Biochemist: A phenylalanine on one of the target's helices stands out, with an antibody loop gathered around it. The target is a helix-turn-helix transcriptional regulator from Aromatoleum, and the binder is an Fv.

The target sequence: MDTAMHEAATSKVITLSPQAEAAIVFWSAPMDSMHTAQTVCAVTGMAFNTLTNWRSQGEGPKSVRRGGRAYYRKSDVLAWMQGE

The starting design: VH: EVQLVQSGAEVKKPGESLRISCKGSGYSFSYYSLEWVRQMPGKGLEWMGDIYPHSSLTNYSPSFQGHVTISADKSISTAYLQWSSLKASDTAMYYCARISVSEGFTLAYWGQGTLVTVSS VL: DIVMTQTPLSLPVTPGEPASISCKSSQSLYSEDLEENLLTWYLQKPGQSPQLLIYWASNRASGVPDRFSGSGSGTDFTLKISRVEAEDVGVYYCQNRLKDPLTFGQGTKLEIK

Modelled complex:
Amino acid sequence: MDTAMHEAATSKVITLSPQAEAAIVFWSAPMDSMHTAQTVCAVTGMAFNTLTNWRSQGEGPKSVRRGGRAYYRKSDVLAWMQGE
Amino acid sequence: EVQLVQSGAEVKKPGESLRISCKGSGYSFSYYSLEWVRQMPGKGLEWMGDIYPHSSLTNYSPSFQGHVTISADKSISTAYLQWSSLKASDTAMYYCARISVSEGFTLAYWGQGTLVTVSS
Amino acid sequence: DIVMTQTPLSLPVTPGEPASISCKSSQSLYSEDLEENLLTWYLQKPGQSPQLLIYWASNRASGVPDRFSGSGSGTDFTLKISRVEAEDVGVYYCQNRLKDPLTFGQGTKLEIK
Repeated sequence: MDTAMHEAATSKVITLSPQAEAAIVFWSAPMDSMHTAQTVCAVTGMAFNTLTNWRSQGEGPKSVRRGGRAYYRKSDVLAWMQGE
Repeated sequence: EVQLVQSGAEVKKPGESLRISCKGSGYSFSYYSLEWVRQMPGKGLEWMGDIYPHSSLTNYSPSFQGHVTISADKSISTAYLQWSSLKASDTAMYYCARISVSEGFTLAYWGQGTLVTVSS
Repeated sequence: DIVMTQTPLSLPVTPGEPASISCKSSQSLYSEDLEENLLTWYLQKPGQSPQLLIYWASNRASGVPDRFSGSGSGTDFTLKISRVEAEDVGVYYCQNRLKDPLTFGQGTKLEIK
């Protein structure tokens, strides 16, 4: 929970980073909401290459594809973070 | 303040085992990917692999797969790089580094390095 | 593996003059998921750990002076220093952050002549 929001809270005030904004949207969204890889990395603190590598190996949070992009359900991300 | 503090320099012989450490402080250790980078004497940087401590899931460069083990102990906020049998070619500086979310998930925080010397 | 090729490998410069370093990748570094080119630049000053300079090809990291700029896309990337200062001495590395292994270029050693 503290990854992107913690970094934004400790910075000198200018504007929230795109990653901090994505994290706020994620936490306020319904449990069945769908999110991009960028949002998942921002919320979890995973490196992008790690998320994509795990996706191809069947590890990490469940994903679905729409066109050329991967999307992740909030509930699946949280379940994975909890070890479920 | 985010800090990564690595264990001290090591002098070893070929065939010996070794585990070096990287202790993270000033942040929630479990929830940021941590990576290991090798620099052989007089050479460039080489990515070795990474770990996401919350899940303990790792990735390795093919050049290091099977030769090193990356692990972490979340209870003491520490990541490890380990060899079961060192070679003279393992002589190098080893860095741990952590991603920065706000800086595009790239390596913004680096440890001071651990020099490992392997000689007979 | 994505091969990262830097030119030049050695770059002597006169203080106050501009410098330019090229990095070419064997494959495109563009990510559809992030809609960015995942090319990173680091500086390793003598005796120090590497430090992040540029992420996503053109974004300066925190605390990096604006005389540093990055550009490029796909497979061709450039780091420019508009006016080289003595503190800029060191080895510059580009890195692929698109896919494993996260390969680095060979490094470009910048020296004051």

Structural biologist: That is target F48, held by CDR-L1. Binder residues carry VH or VL here, numbered sequentially along each chain. Every structure and effect on binding is a computed guess, presumably reasonable, and none is measured.

Biochemist: Let's compare each step with the best design so far, the parent sequence. Does VH Y52F make it bind better?

Structural biologist: No, predicted binding is far worse. In CDR-H2, the tyrosine lies against target T44, M46, W54, W80 and M81 and hydrogen-bonds to the T44 backbone. Phenylalanine yields no reliable placement of the antibody, suggesting that the hydroxyl anchors the ring in this largely nonpolar patch.

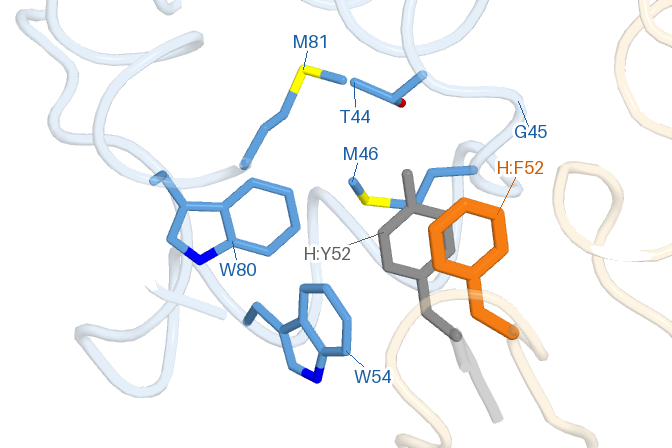
VH Y52F, with the old side chain gray, the new one orange, and target residues including T44, M46 and W80 blue. In every panel, a dashed line is a polar contact in that particular model; the text goes by what most predictions agree on, which may be fewer bonds.

Biochemist: If we make VH S28Y/L57H with VL D33Y, do we lose affinity?

Structural biologist: Yes, predicted affinity falls. VH position 28 stays off the target, and VH H57 still meets target W54. In CDR-L1, VL Y33 trades a salt bridge with target R55 and backbone bonds involving R69 and A70 for hydrogen bonds to R55 and R65. The lost charge may matter, but no substitution is isolated.

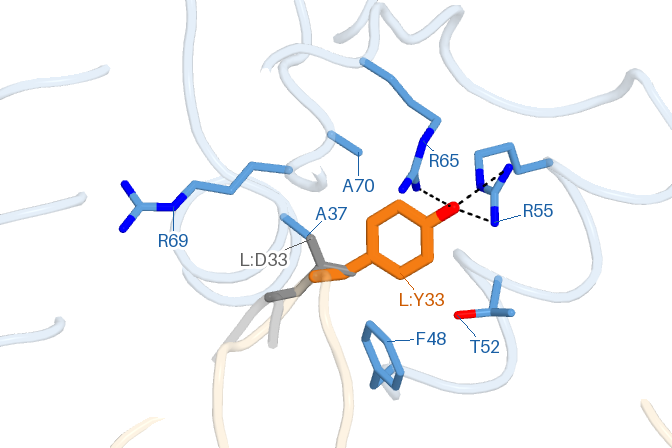
VL D33Y with target F48, R55, R65, R69 and A70.

Biochemist: Is binding increased, decreased or unchanged by VL L38F?

Structural biologist: Sharply decreased, in the prediction. This CDR-L1 leucine rests against target F48, and with phenylalanine the complex cannot be modelled confidently. There is probably too little room for a rigid ring.

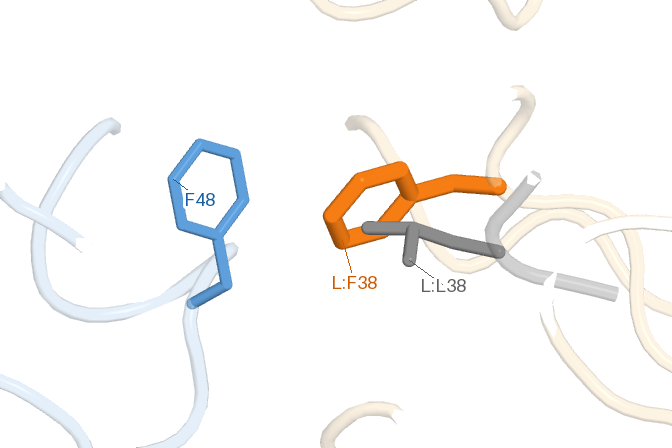
VL L38F with target F48.

Biochemist: Any binding benefit from VH I99P?

Structural biologist: None, it's a predicted liability. The CDR-H3 isoleucine covers target G45 and A47, whereas proline only grazes A47. Neighbouring VH R98 also loses its salt bridge to target E7, so proline may distort the loop.

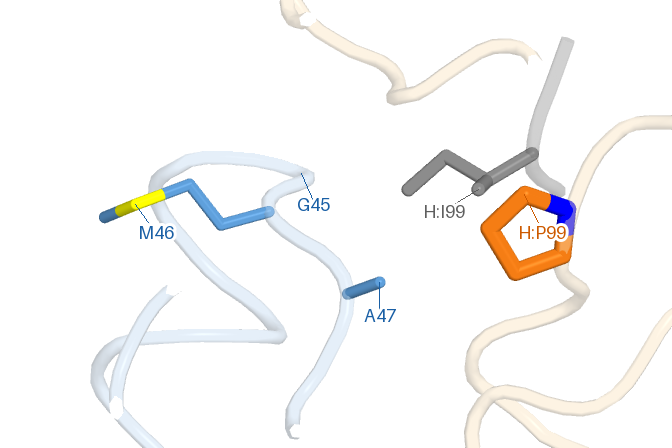
VH I99P with target G45, M46 and A47.

Biochemist: Does VL E35Q improve binding?

Structural biologist: Yes, predicted binding goes up. The CDR-L1 glutamate forms a salt bridge with target R69, while glutamine hydrogen-bonds to that arginine and lies along it, so a neutral amide apparently suffices. Elsewhere, CDR-H2 rearranges its contacts with target T50 and W54, which may contribute. The substitution joins the parent sequence.

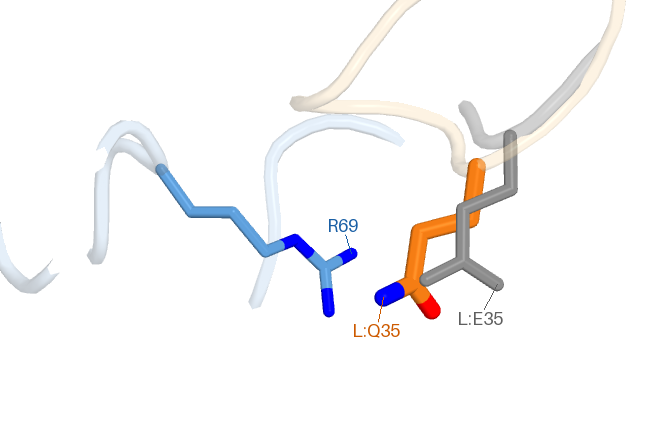
VL E35Q with target R69.

Biochemist: Do we lose affinity with VH Y32Q/V101N plus VL D33W?

Structural biologist: Yes, computed affinity falls steeply. VH Q32 in CDR-H1 lets go of target T3, while VH N101 in CDR-H3 adds a bond to the target A42 backbone. VL W33 spreads over more of the target but gives up the R55 salt bridge, and VL Q35 loses its bond to target R69. The blame can't be divided among them.

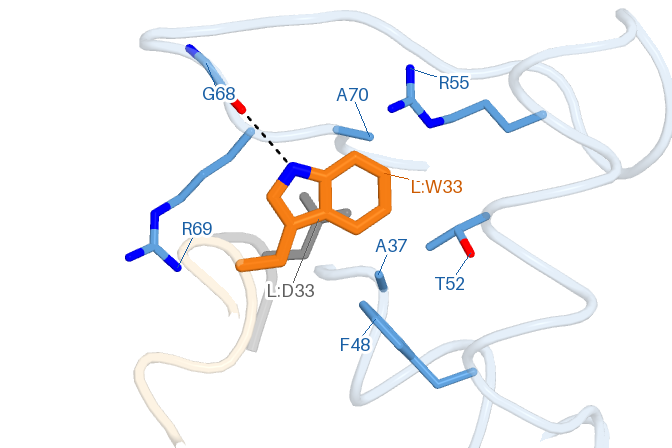
VL D33W with target F48, T52, R55, G68 and R69.

Biochemist: How would you classify VH H54V/S55M with VL D33Y?

Structural biologist: As a large predicted decrease. In CDR-H2, valine drops the histidine's contact and backbone bond with target M81, while methionine stays against target W80. VL Y33 again lacks the salt bridge to target R55, and the antibody shifts on the target. Either loop could be responsible.

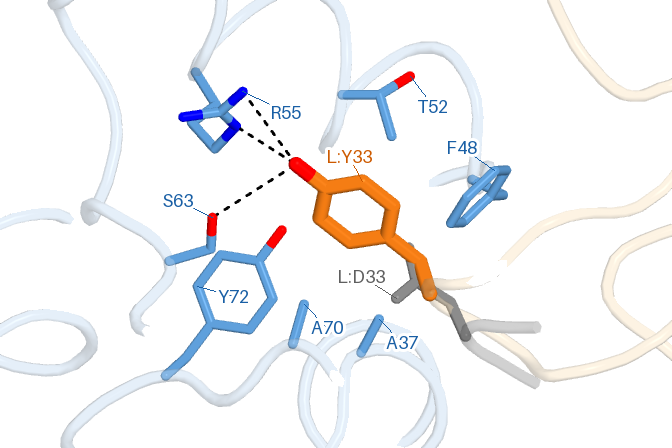
VL D33Y with target F48, R55, S63, A70 and Y72.

Biochemist: Is there any benefit from VL N59D?

Structural biologist: None, it's predicted to be a severe liability. Neither residue makes a lasting target contact at this CDR-L2 position. VH L57 loses target T50 and VH T58 loses its backbone bond to target W54, but the contacts don't explain how the substitution does so much harm.

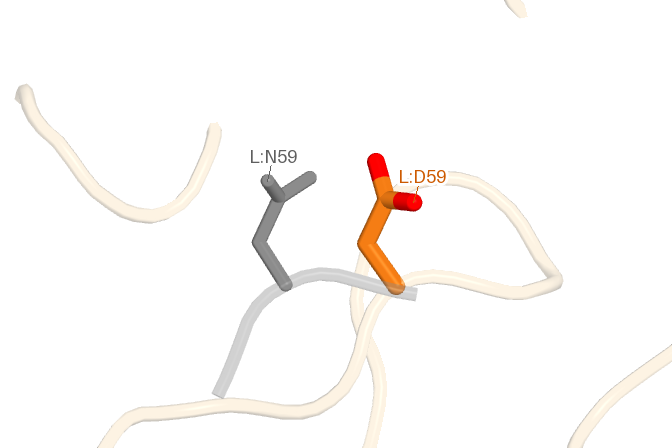
VL N59D, with no target residue near enough to draw.

Biochemist: Does VH T58Y with VL K99G/D100T bind better?

Structural biologist: Yes, modelled binding improves. VH Y58 keeps the backbone bond to target W54, and VL position 99 in CDR-L3 stays out of contact. VL T100 retains a hydrogen bond to target N49 but loses the one to N53. These contacts don't account for the gain, and all three substitutions enter the parent sequence together.

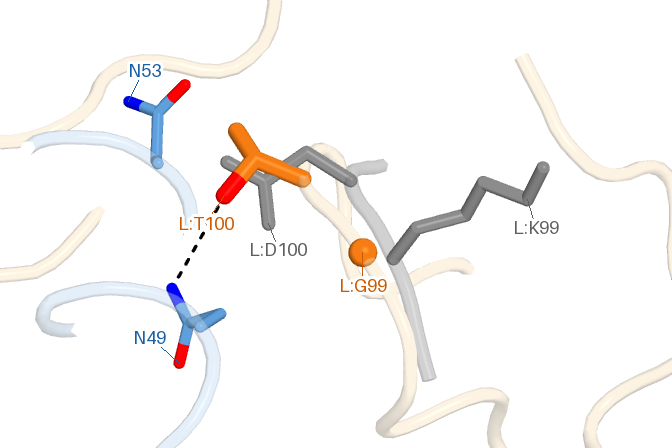
VL K99G/D100T with target N49 and N53.

Biochemist: If we make VH S33T/F105H, does affinity suffer?

Structural biologist: Yes, it is expected to drop a long way. VH T33 preserves serine's bonds to the target G45 and A47 backbone. In CDR-H3, VH F105 lies across target Q19, Q38, C41 and A42; histidine keeps only C41, bonding to its backbone, and reaches F48. A smaller, polar ring may cover this patch poorly, though threonine's extra methyl could also hurt.

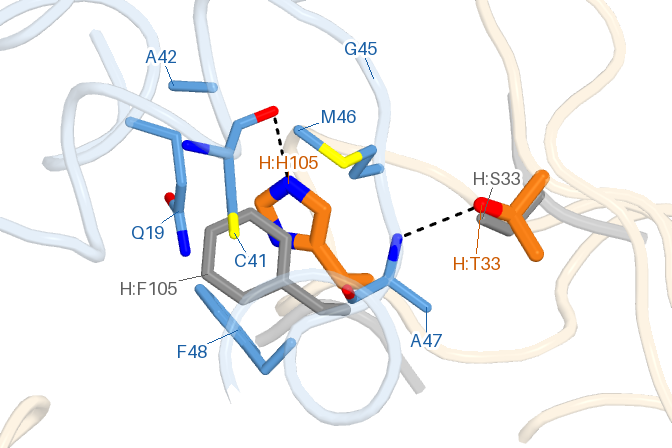
VH S33T/F105H with target Q19, C41, A42, G45, A47 and F48.

Biochemist: Which way does binding go with VH Y31T/H54I and VL W56L?

Structural biologist: Far down, by prediction. VH T31 gives up tyrosine's contact with target M81, and VH I54 loses M81 too, having no side-chain group to bond with its backbone. VL L56 loses tryptophan's faint contact with target Q19 and Q38. Releasing M81 is a plausible cause, though not an isolated one.

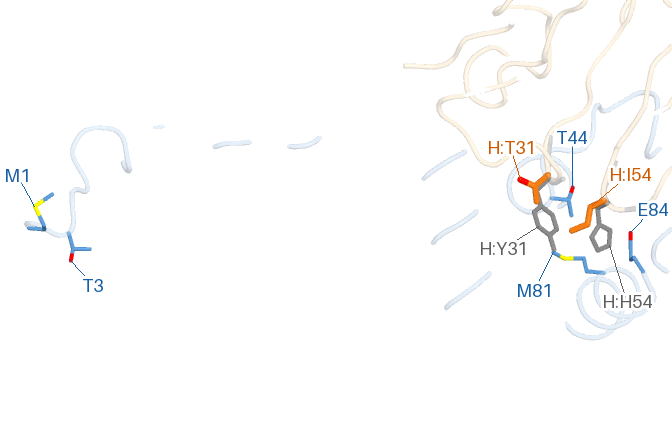
VH Y31T/H54I with target T3, T44, M81 and E84.

Biochemist: Anything to gain from VH Y31R/S100G?

Structural biologist: Yes, a predicted benefit. VH R31 only brushes target T3, T44, G45 and M81, so tyrosine's firmer contact with M81 seems dispensable. VH position 100 has no stable contact either way, but VH I99 now reaches target G45 and VH S102 bonds to target S17. Glycine may let CDR-H3 settle, although neither substitution can take sole credit. Both pass into the parent sequence.

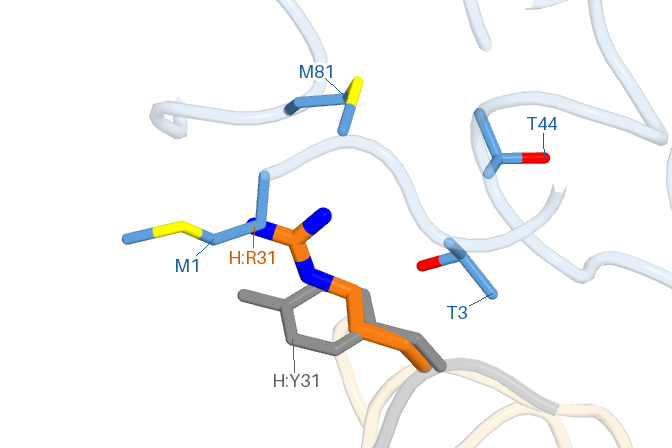
VH Y31R with target M1, T3, T44 and M81.

Biochemist: Is binding better with VH Y52T/H54N and VL S31T?

Structural biologist: No, it's predicted to be much worse. VH T52 loses the bond to the target T44 backbone and most of the ring's packing, and VH N54 no longer holds target M81. VL T31 still meets target F48. The shorter CDR-H2 side chains probably can't reach their partners.

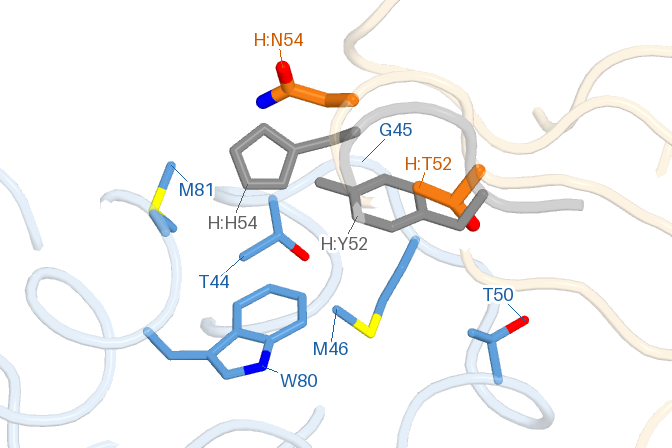
VH Y52T/H54N with target T44, M46, T50, W80 and M81.

Biochemist: Would VH Y32P/D50I cost us affinity?

Structural biologist: Yes, the predicted loss is large. In the parent sequence, VH Y32 hydrogen-bonds to target E7 and the T3 backbone, and VH D50 to target N49. The variant has no trustworthy bound arrangement. Neither new side chain can form those bonds, and proline may also bend CDR-H1.

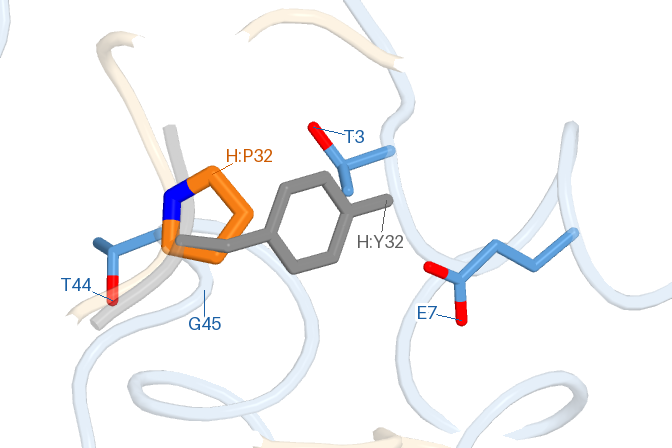
VH Y32P, laid onto the parent's pose, with target T3, E7, T44 and G45.

Biochemist: Increased, decreased or unchanged for VH I99T?

Structural biologist: Decreased, as modelled. Threonine keeps target A47 but loses G45. Proline also loses G45, so isoleucine's longer nonpolar side chain seems useful for filling the space over these small target residues.

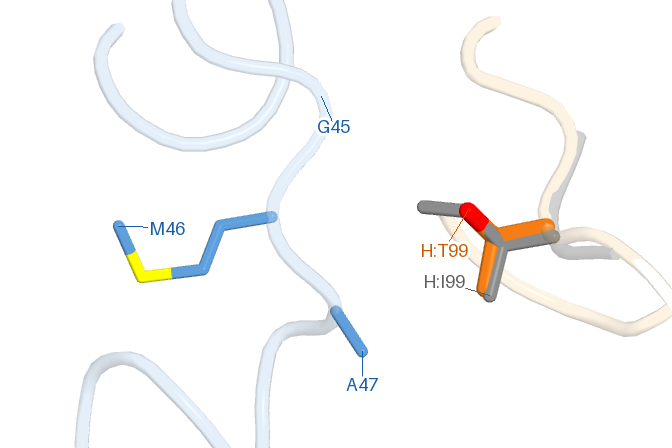
VH I99T with target G45, M46 and A47.

Biochemist: Any benefit from VH N59S/G104A with VL L34D?

Structural biologist: None, they're a major predicted liability. VH N59 bonds to target T50, N53 and W54, VH G104 skims target Q19, and VL L34 sits against target A37, Q38 and F48. No dependable complex emerges for the variant. Serine may be too short, alanine may crowd the loop, or aspartate may be costly to bury.

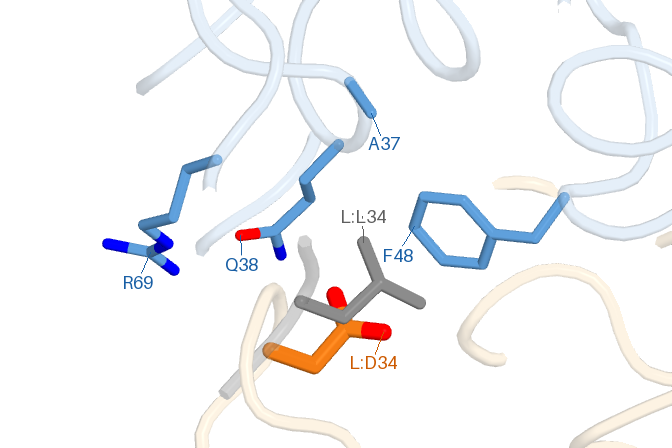
VL L34D with target A37, Q38, F48 and R69.

Biochemist: Does VL L34Y make it bind better?

Structural biologist: No, predicted binding stays about the same. Tyrosine keeps leucine's partners and adds hydrogen bonds with target Q38, F48 and T52. Other contacts come and go, with VL W56 gaining target F48 and VL S31 losing it, so the changes may cancel. The parent sequence keeps leucine.

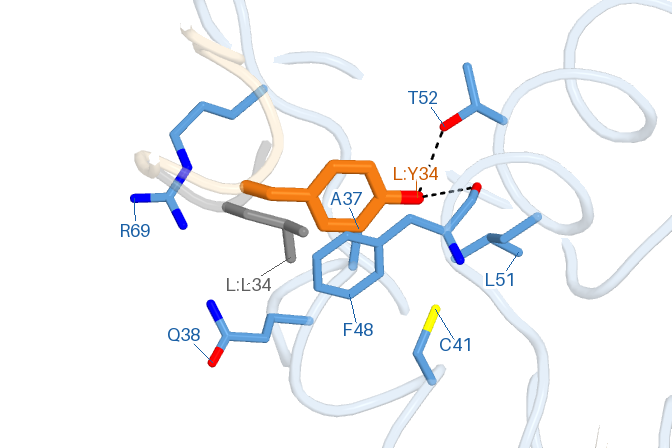
VL L34Y with target A37, Q38, F48 and T52.

Biochemist: Which design comes out best overall?

Structural biologist: The one with VH Y31R/T58Y/S100G and VL E35Q/K99G/D100T. It is predicted to bind far better than the start, with a confidently modelled interface.

Its sequence: VH: EVQLVQSGAEVKKPGESLRISCKGSGYSFSRYSLEWVRQMPGKGLEWMGDIYPHSSLYNYSPSFQGHVTISADKSISTAYLQWSSLKASDTAMYYCARIGVSEGFTLAYWGQGTLVTVSS VL: DIVMTQTPLSLPVTPGEPASISCKSSQSLYSEDLQENLLTWYLQKPGQSPQLLIYWASNRASGVPDRFSGSGSGTDFTLKISRVEAEDVGVYYCQNRLGTPLTFGQGTKLEIK

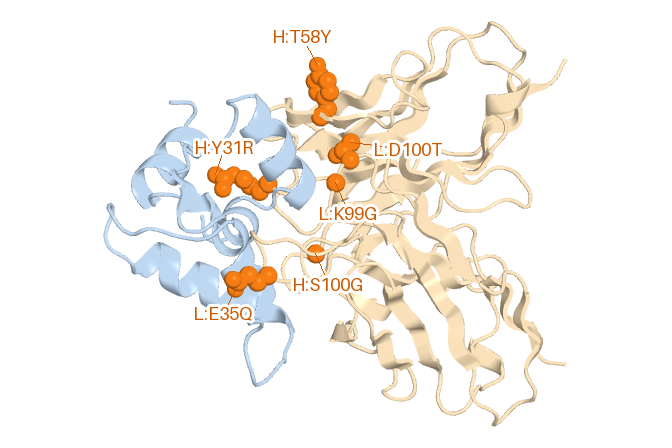
The final complex, with the target pale blue, the binder pale orange and side chains that differ from the start as orange spheres.

Biochemist: So what does this target want from a binder?

Structural biologist: The predictions favor VH Y52, whose ring meets target M46 and W80 while its hydroxyl reaches the T44 backbone, and nonpolar VH I99 over target G45 and A47. Around target F48, they favor leucine at VL 38 and either leucine or tyrosine at VL 34. Beside target R69, neutral VL Q35 does better than glutamate.

Less directly, the combined substitutions support VH H54 at target M81, aromatic VH F105 over target C41 and A42, and acidic VL D33 facing target R55. They also support keeping the hydrogen-bonding side chains of VH Y32, D50 and N59. The predicted gains come mostly from side chains at the margins of the interface.

The predictions argue against removing the VH Y52 hydroxyl, shortening VH I99, putting phenylalanine at VL 38 or, for unclear reasons, placing aspartate at VL 59. Aromatics at VL 33 and a charge at VL 34 are suspect too, though each appears only alongside other substitutions.